# Mutating a nanobody against LSm3

The target is U6 snRNA-associated Sm-like protein LSm3: MADDLENIPSITVKEPLDLVRLSLDERIYVKMRNDREIRGRLHAYDQHMNMILSDAEETITTVEIDEETYEEVYRTTKRNIPMLFVRGDGVILVSPPMRTS

The starting nanobody (VHH) is: EVQLLESGGGLVQPGGSLRLSCAASGFTFSDYFMSWVRQAPGKGPEWVSGILSDSSIFYYADSVKGRFTISRDNSKNTLYLQMNSLRAEDTAVYYCAKQDFDDSGISSEIYRGQGTLVTVSS

Structure prediction before any mutation:
């Protein structure tokens, strides 16, 4: 009995753009400069890693110094953005989101 | 003041063509990513197409690929959308949009004009 499994092309991720190409129409994680993180569905991209994301969630982390304790205080703000453009020169990291369970 | 003025909309039969124009002023047009967004009656906005400042890279929604062509003329501060093989589902108000970016490279604000109505009907 021969293997009847569908031949799925084996795509090896060798460069960051290969991962972006494979993530088209999937949810994707993008780390931006200044502690900005984006999760959204990748709608479009180019060779410079400019991207258009839909149903995006932006997470912004800021750091403040507590004047009484002199310790760093981290604050996290989230917002949802229906359509978001990302300029590639601000991109640090692109990955698929980690699956739960 | 950012001003975007769309034109070229109208009534057209299915299979027909229209060319939309957007005259831009109040900013350095050549520095900005520009896009077209449409809104059909009773629906939310739908991104249609976008083009980088130097026209090197352009994007299309799957629903319009192969039928629509975005372009720009930076010397005339004008954005264009050539729409071919129009269908009833392309009926919408079409808006020209300017994207601003913050210092992280994330779009921060969208400016758009009043729109131009495209109606595709037999």
């Amino acid at each position: 009995m021969a293997d009847d499994l569908e031949n799925i092309p084996s795509i090896t991720v060798k460069e960051p753009l290969d991962l972006v190409r494979l993530s088209l129409d999937e949810r994707i994680y993008v780390k931006m400069r200044n502690d900005r993180e984006i999760r959204g569905r990748l709608h479009a991209y180019d060779q410079h890693m400019n991207m258009i994301l839909s149903d995006a969630e932006e997470t912004i982390t800021t750091v403040e110094i507590d004047e009484e304790t002199y310790e760093e205080v981290y604050r996290t703000t989230k917002r949802n953005i229906p359509m978001l453009f990302v300029r590639g020169d601000g991109v640090i990291l692109v990955s698929p989101p980690m699956r739960t369970s | 003041e950012v001003q975007l003025l769309e034109s070229g909309g109208g009534l057209v039969q299915p299979g027909g063509s229209l060319r939309l124009s957007c005259a831009a002023s109040g900013f350095t047009f050549s520095d900005y990513f520009m896009s077209w967004v449409r809104q059909a009656p009773g629906k939310g906005p739908e991104w249609v197409s976008g083009i980088l400042s130097d026209s090197s890279i352009f994007y299309y929604a799957d629903s319009v690929k192969g039928r629509f062509t975005i372009s720009r003329d930076n010397s005339k501060n004008t954005l264009y959308l050539q729409m071919n093989s129009l269908r009833a589902e392309d009926t919408a108000v079409y808006y020209c949009a300017k994207q601003d970016f913050d210092d992280s490279g994330i779009s921060s604000e969208i400016y758009r004009g009043q729109g131009t109505l495209v109606t595709v009907s037999s």

The site lies mostly on LSm3's strands, where hydrophobic residues such as I52, M83 and F85 mix with charged ones such as R36, R41 and D46. All structures and outcomes here are computed predictions; none has been measured.

Each round mutates the template, the best nanobody so far, and is compared with it. Numbering is sequential along each chain and follows no antibody scheme.

## Round 1: S104H

Q: What does histidine do in place of this CDR3 serine?

A: S104H ranks lower. Neither the starting design nor the variant docks reliably, so contacts cannot explain the difference.

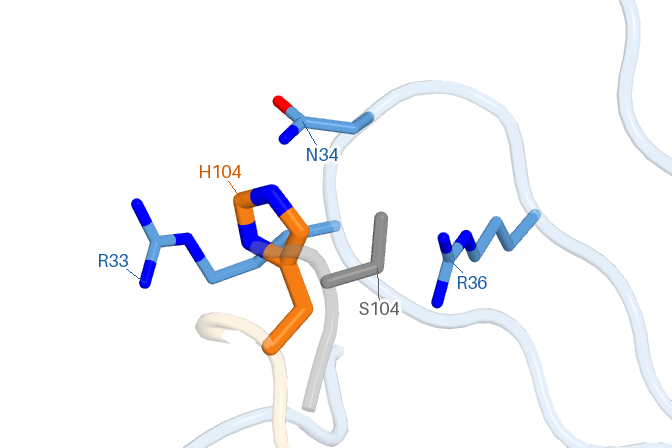
S104H with LSm3 R33, N34 and R36, showing the old side chain in gray, the new in orange and target residues in blue. Only one of the repeated predictions is pictured each time, with dashes for its possible hydrogen bonds; the text follows the consensus of the predictions, so the two can differ.

## Round 2: S104Q

Q: How does glutamine fare at the same position?

A: Predicted affinity is lower with S104Q, again without a dependable pose. Both replacements are larger than serine, which may mean space is limited here.

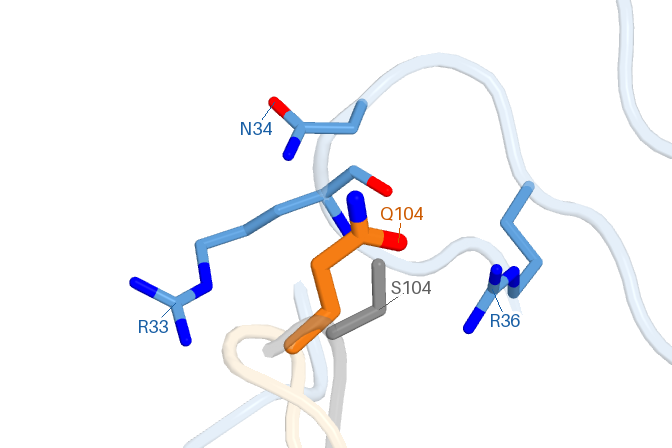
S104Q with target residues R33, N34 and R36.

## Round 3: L52S

Q: What happens when a CDR2 leucine becomes serine?

A: L52S is expected to enhance affinity and enters the template. The nanobody now takes a defined position, with S52 just brushing target D46. So faint a contact suggests that the benefit comes from removing leucine's nonpolar bulk.

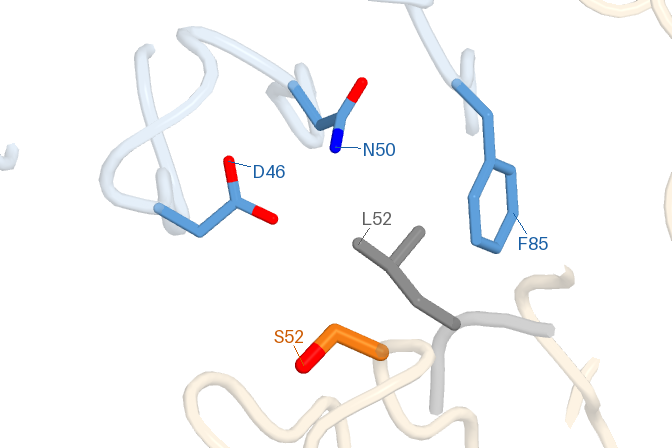
L52S with target residues D46, N50 and F85.

## Round 4: F33Q

Q: How does a polar amide compare with this CDR1 aromatic ring?

A: F33Q is predicted to be harmful. The phenylalanine rests against target N50 and F85, whereas the variant cannot be placed with confidence. Glutamine is probably a poorer partner for the nonpolar ring of F85.

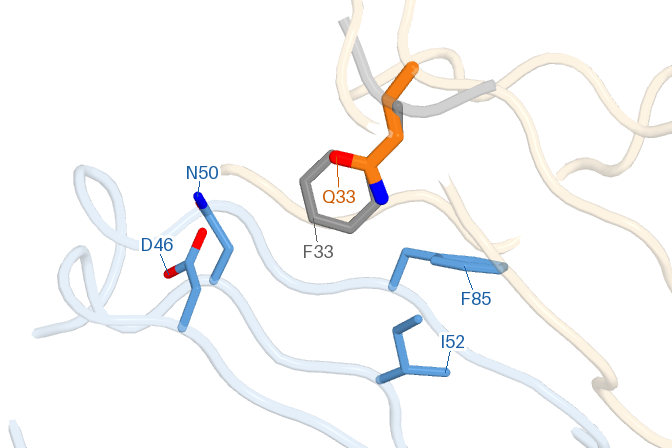
F33Q with target residues D46, N50, I52 and F85.

## Round 5: F58E

Q: What follows from putting glutamate at this CDR2 position?

A: F58E ranks far lower. F58 only grazes target H43 and A44, yet the variant has no reliable pose. Those light contacts do not account for so large an effect.

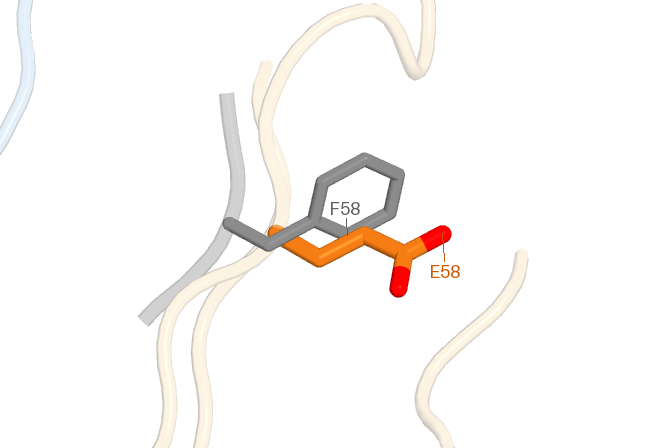
F58E, with the variant laid onto the earlier design's pose.

## Round 6: Y59L

Q: What does leucine do in place of the neighboring tyrosine?

A: The modelled interaction gets weaker with Y59L. The tyrosine lies against target H43, I52 and M83, and with leucine the docking becomes uncertain. Leucine's branched shape may fit this patch poorly, despite its hydrophobicity.

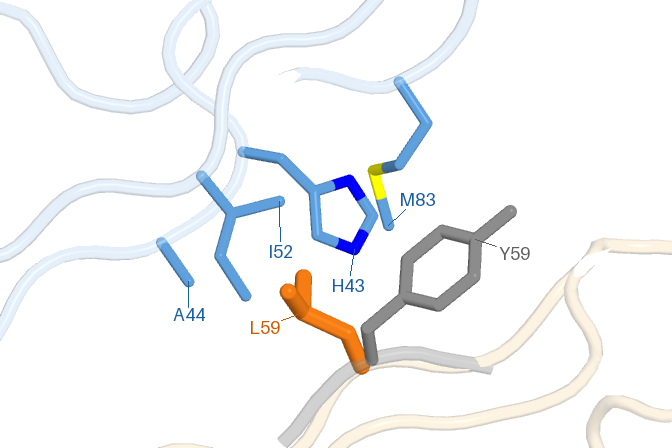
Y59L laid onto the earlier pose, with target H43, A44, I52 and M83.

## Round 7: D103K

Q: What is the effect of reversing this CDR3 charge?

A: D103K is expected to reduce affinity sharply. D103 hydrogen-bonds through its backbone to target R33, while the lysine variant finds no convincing pose. A long, positive side chain plausibly sits badly near target R33 and R87.

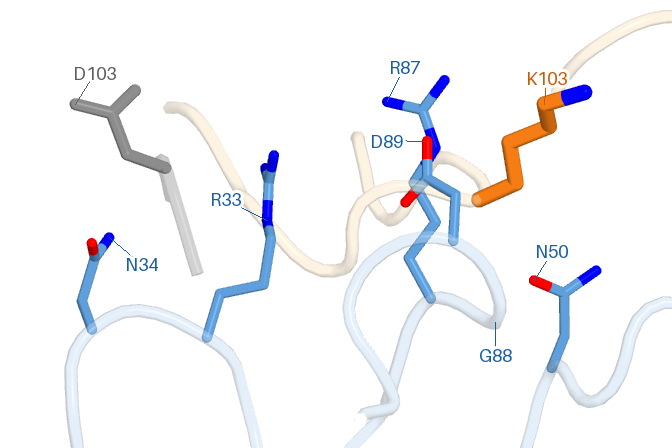
D103K laid onto the earlier pose, with target residues including R33, N34 and R87.

## Round 8: I110G

Q: What happens when this CDR3 side chain is removed?

A: I110G ranks far higher and joins L52S in the template. Neither residue keeps a lasting contact with LSm3, so the effect is probably indirect, perhaps through glycine letting the loop settle differently.

Elsewhere, binder S35 now meets target F85, binder I57 meets target N50, and binder K65 approaches the similarly charged target R41. Binder S107 loses its packing and side-chain hydrogen bond with target F85.

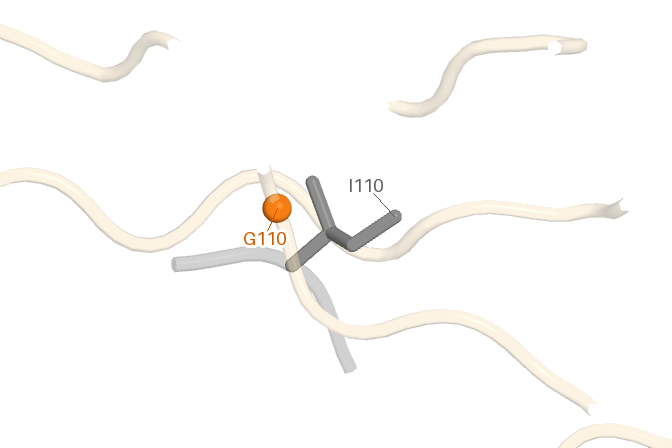
Close-up of I110G, with no target residue near enough to draw.

## Round 9: I57V

Q: How does trimming one carbon from this CDR2 residue affect the design?

A: Predicted affinity is much lower with I57V. Isoleucine nestles among target A44, Y45, D46, N50, M51 and I52; valine holds on to none of them, although binder W47 gains contact with target F85. The shorter side chain seems unable to anchor this patch.

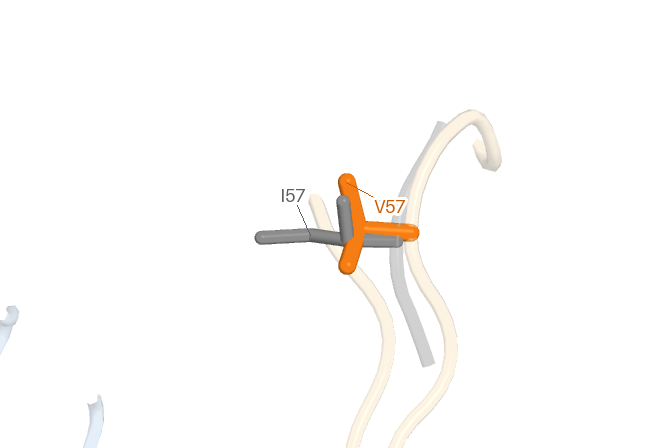
I57V, with the old binder laid onto the new pose.

## Round 10: S108G

Q: What does glycine do at this point in CDR3?

A: S108G ranks lower. Serine skims target R79, I81, M83 and L84, and glycine skims I81, M83 and F85. Among other shifts, binder I57 loses touch with target A44, so added flexibility here may disturb the wider fit.

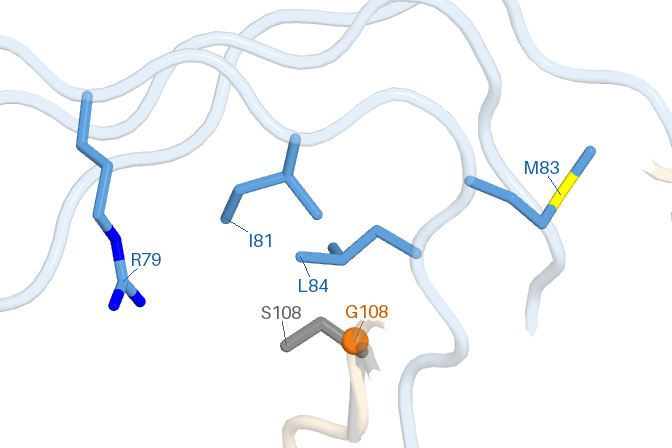
S108G with target residues R79, I81, M83 and L84.

## Round 11: S107L

Q: How does leucine fare in place of the adjacent serine?

A: S107L is predicted to be very harmful. S107 forms a main-chain hydrogen bond with the backbone of target F85, and the variant no longer docks reliably. A bulkier side chain may hold the backbones apart.

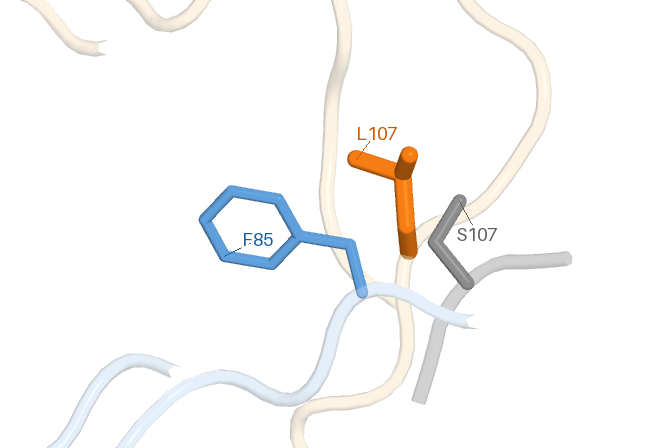
S107L with target residue F85.

## Round 12: D103S

Q: What happens when this aspartate becomes a small, neutral residue?

A: D103S ranks about the same, and the template keeps D103. The backbone hydrogen bond to target R33 gives way to a hydrogen bond with target N34. Binder S108 gains a hydrogen bond to target R79, while binder S56 loses one to target D46. The negative charge appears dispensable, so lysine's problem is more likely its own size or charge.

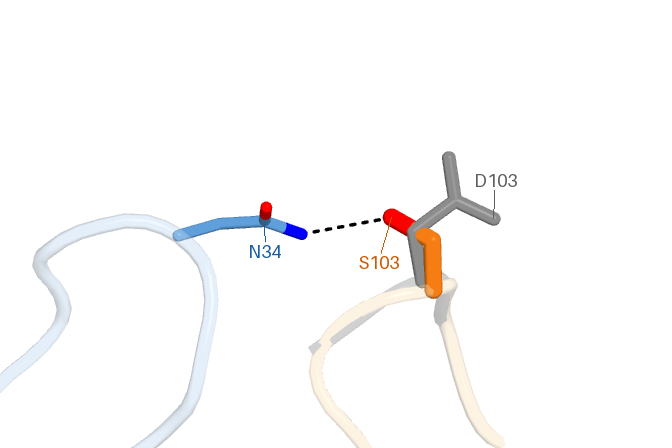
D103S with target residue N34.

## Round 13: S107Y

Q: What does tyrosine, with its hydroxyl on a ring, do at position 107?

A: The modelled interaction gets much weaker with S107Y. As with leucine, the backbone pairing with target F85 gives way to an uncertain pose. Both results suggest there is room only for a small residue.

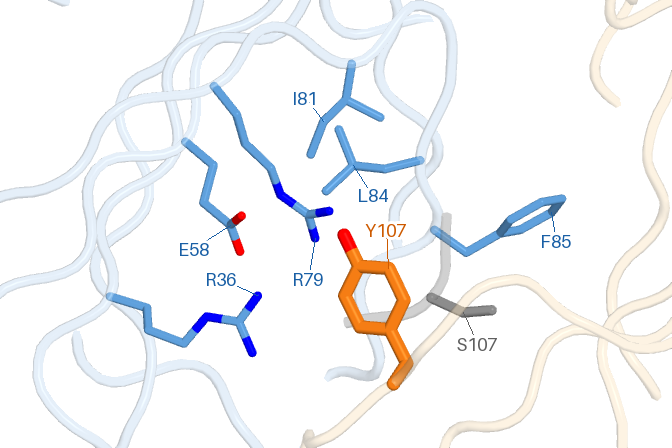
S107Y laid onto the earlier pose, with target residues including R36, L84 and F85.

## Round 14: I57F

Q: How does an aromatic ring compare with isoleucine at position 57?

A: I57F is expected to reduce affinity greatly. Phenylalanine does not engage the target patch around Y45 and M51 that isoleucine covers. Binder W47 picks up target I52 and F85, but binder F33 loses target N50 and binder S56 loses its hydrogen bond to target D46. With valine also ranking far lower, shape seems to matter beyond hydrophobicity.

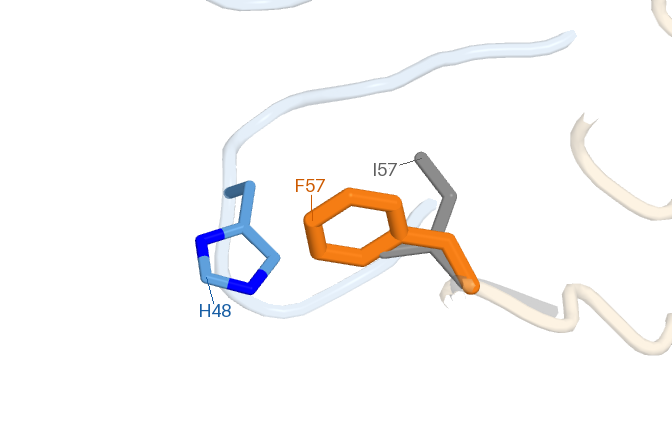
I57F with target H48, the old binder laid onto the new pose.

## Round 15: Y59A

Q: What follows from cutting this tyrosine back to a methyl group?

A: Predicted affinity is higher with Y59A, which is carried forward. Alanine still touches target H43 and I52 but gives up M83. Binder S107 regains its packing and side-chain hydrogen bond with target F85, while binder S35 loses that residue. Binder D54 also no longer sits near the similarly charged target D46. Alanine may allow a snugger seating than either tyrosine or leucine.

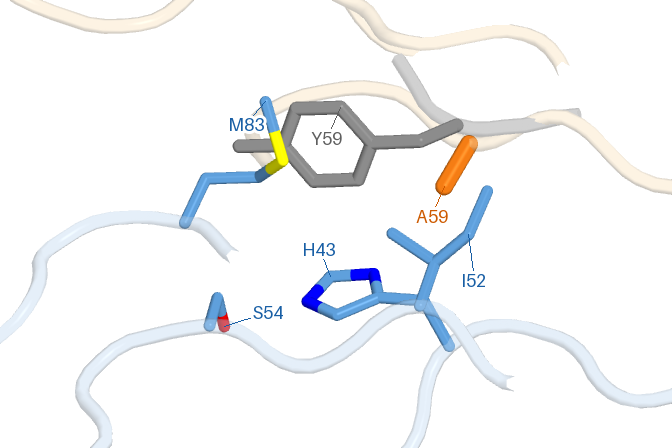
Y59A with target residues H43, I52, S54 and M83.

## Round 16: F33V

Q: What does valine do in place of the CDR1 phenylalanine?

A: F33V is predicted to be harmless but no gain, so F33 stays. Both residues lean on target F85, and binder I106 adds a contact with target L84. Set beside glutamine's result on an earlier template, this suggests that nonpolar character matters more than the ring.

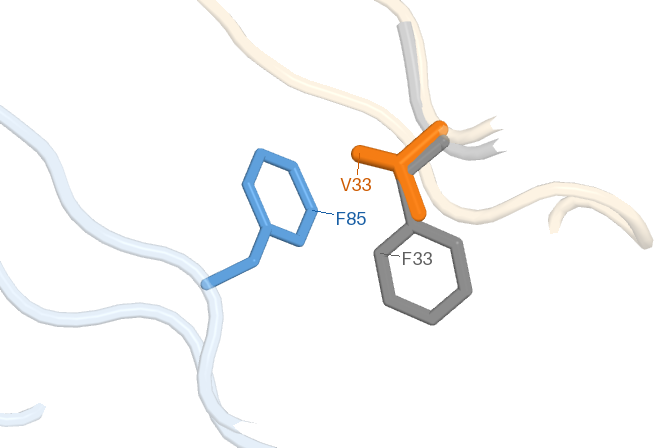
F33V with target residue F85.

## Round 17: I106W

Q: How does tryptophan fare in place of this CDR3 isoleucine?

A: I106W ranks far lower. Tryptophan keeps isoleucine's contacts with target M32, R36 and I38 and adds E58 and L84. The contacts alone do not explain the drop, though accommodating the large ring may strain the loop.

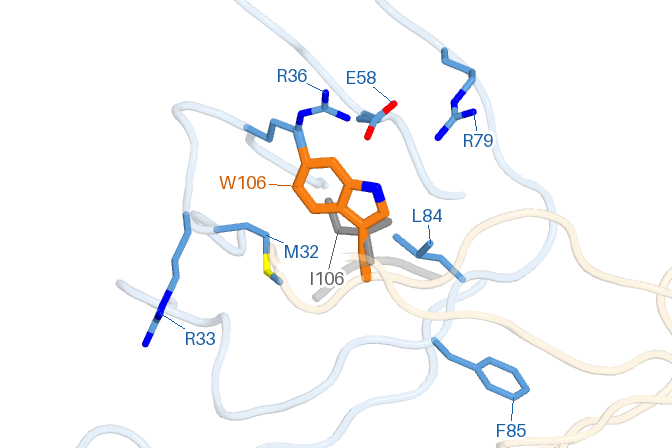
I106W with target residues including M32, R36, E58 and L84.

## The final design: L52S/Y59A/I110G

The best design ranks far higher than the start and has a confidently predicted interface. Its sequence is: EVQLLESGGGLVQPGGSLRLSCAASGFTFSDYFMSWVRQAPGKGPEWVSGISSDSSIFAYADSVKGRFTISRDNSKNTLYLQMNSLRAEDTAVYYCAKQDFDDSGISSEGYRGQGTLVTVSS

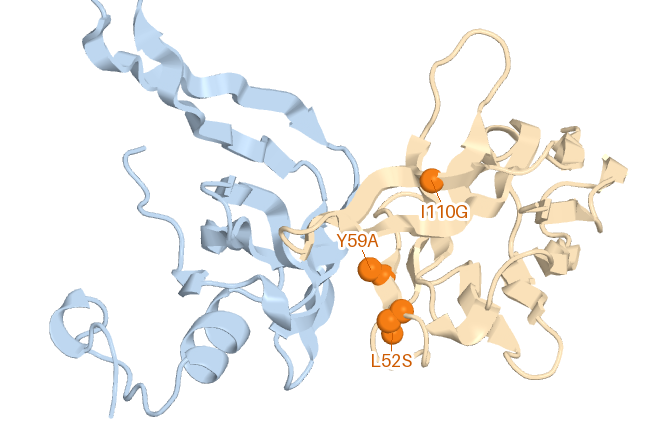
The whole complex, with LSm3 in pale blue, the nanobody in pale orange and L52S/Y59A/I110G as orange spheres.

## What LSm3 wants from a binder

The predictions favor a binder that surrounds target F85, here with F33, Q99, F101 and S107. Position 33 accepts nonpolar phenylalanine or valine. CDR3 pairs its backbone with the target's, binder G105 with R87 and binder S107 with F85, and serine is preferred at 104, 107 and 108. In the final model, binder S104 hydrogen-bonds to target R33, N34 and R36.

Isoleucine is favored at binder 57, against the target patch around Y45 and M51, and at binder 106, against target M32, R36 and I38. Binder W47 and A59 cover target H43. Binder D62 and D102 form salt bridges with target R41 and R36 respectively, though no round tests them.

The predictions also favor small residues at binder 52, 59 and 110, and keeping F58. They argue against bulk at 104, 106 or 107, resizing I57, glutamine at 33, and lysine at 103 beside the target's arginines.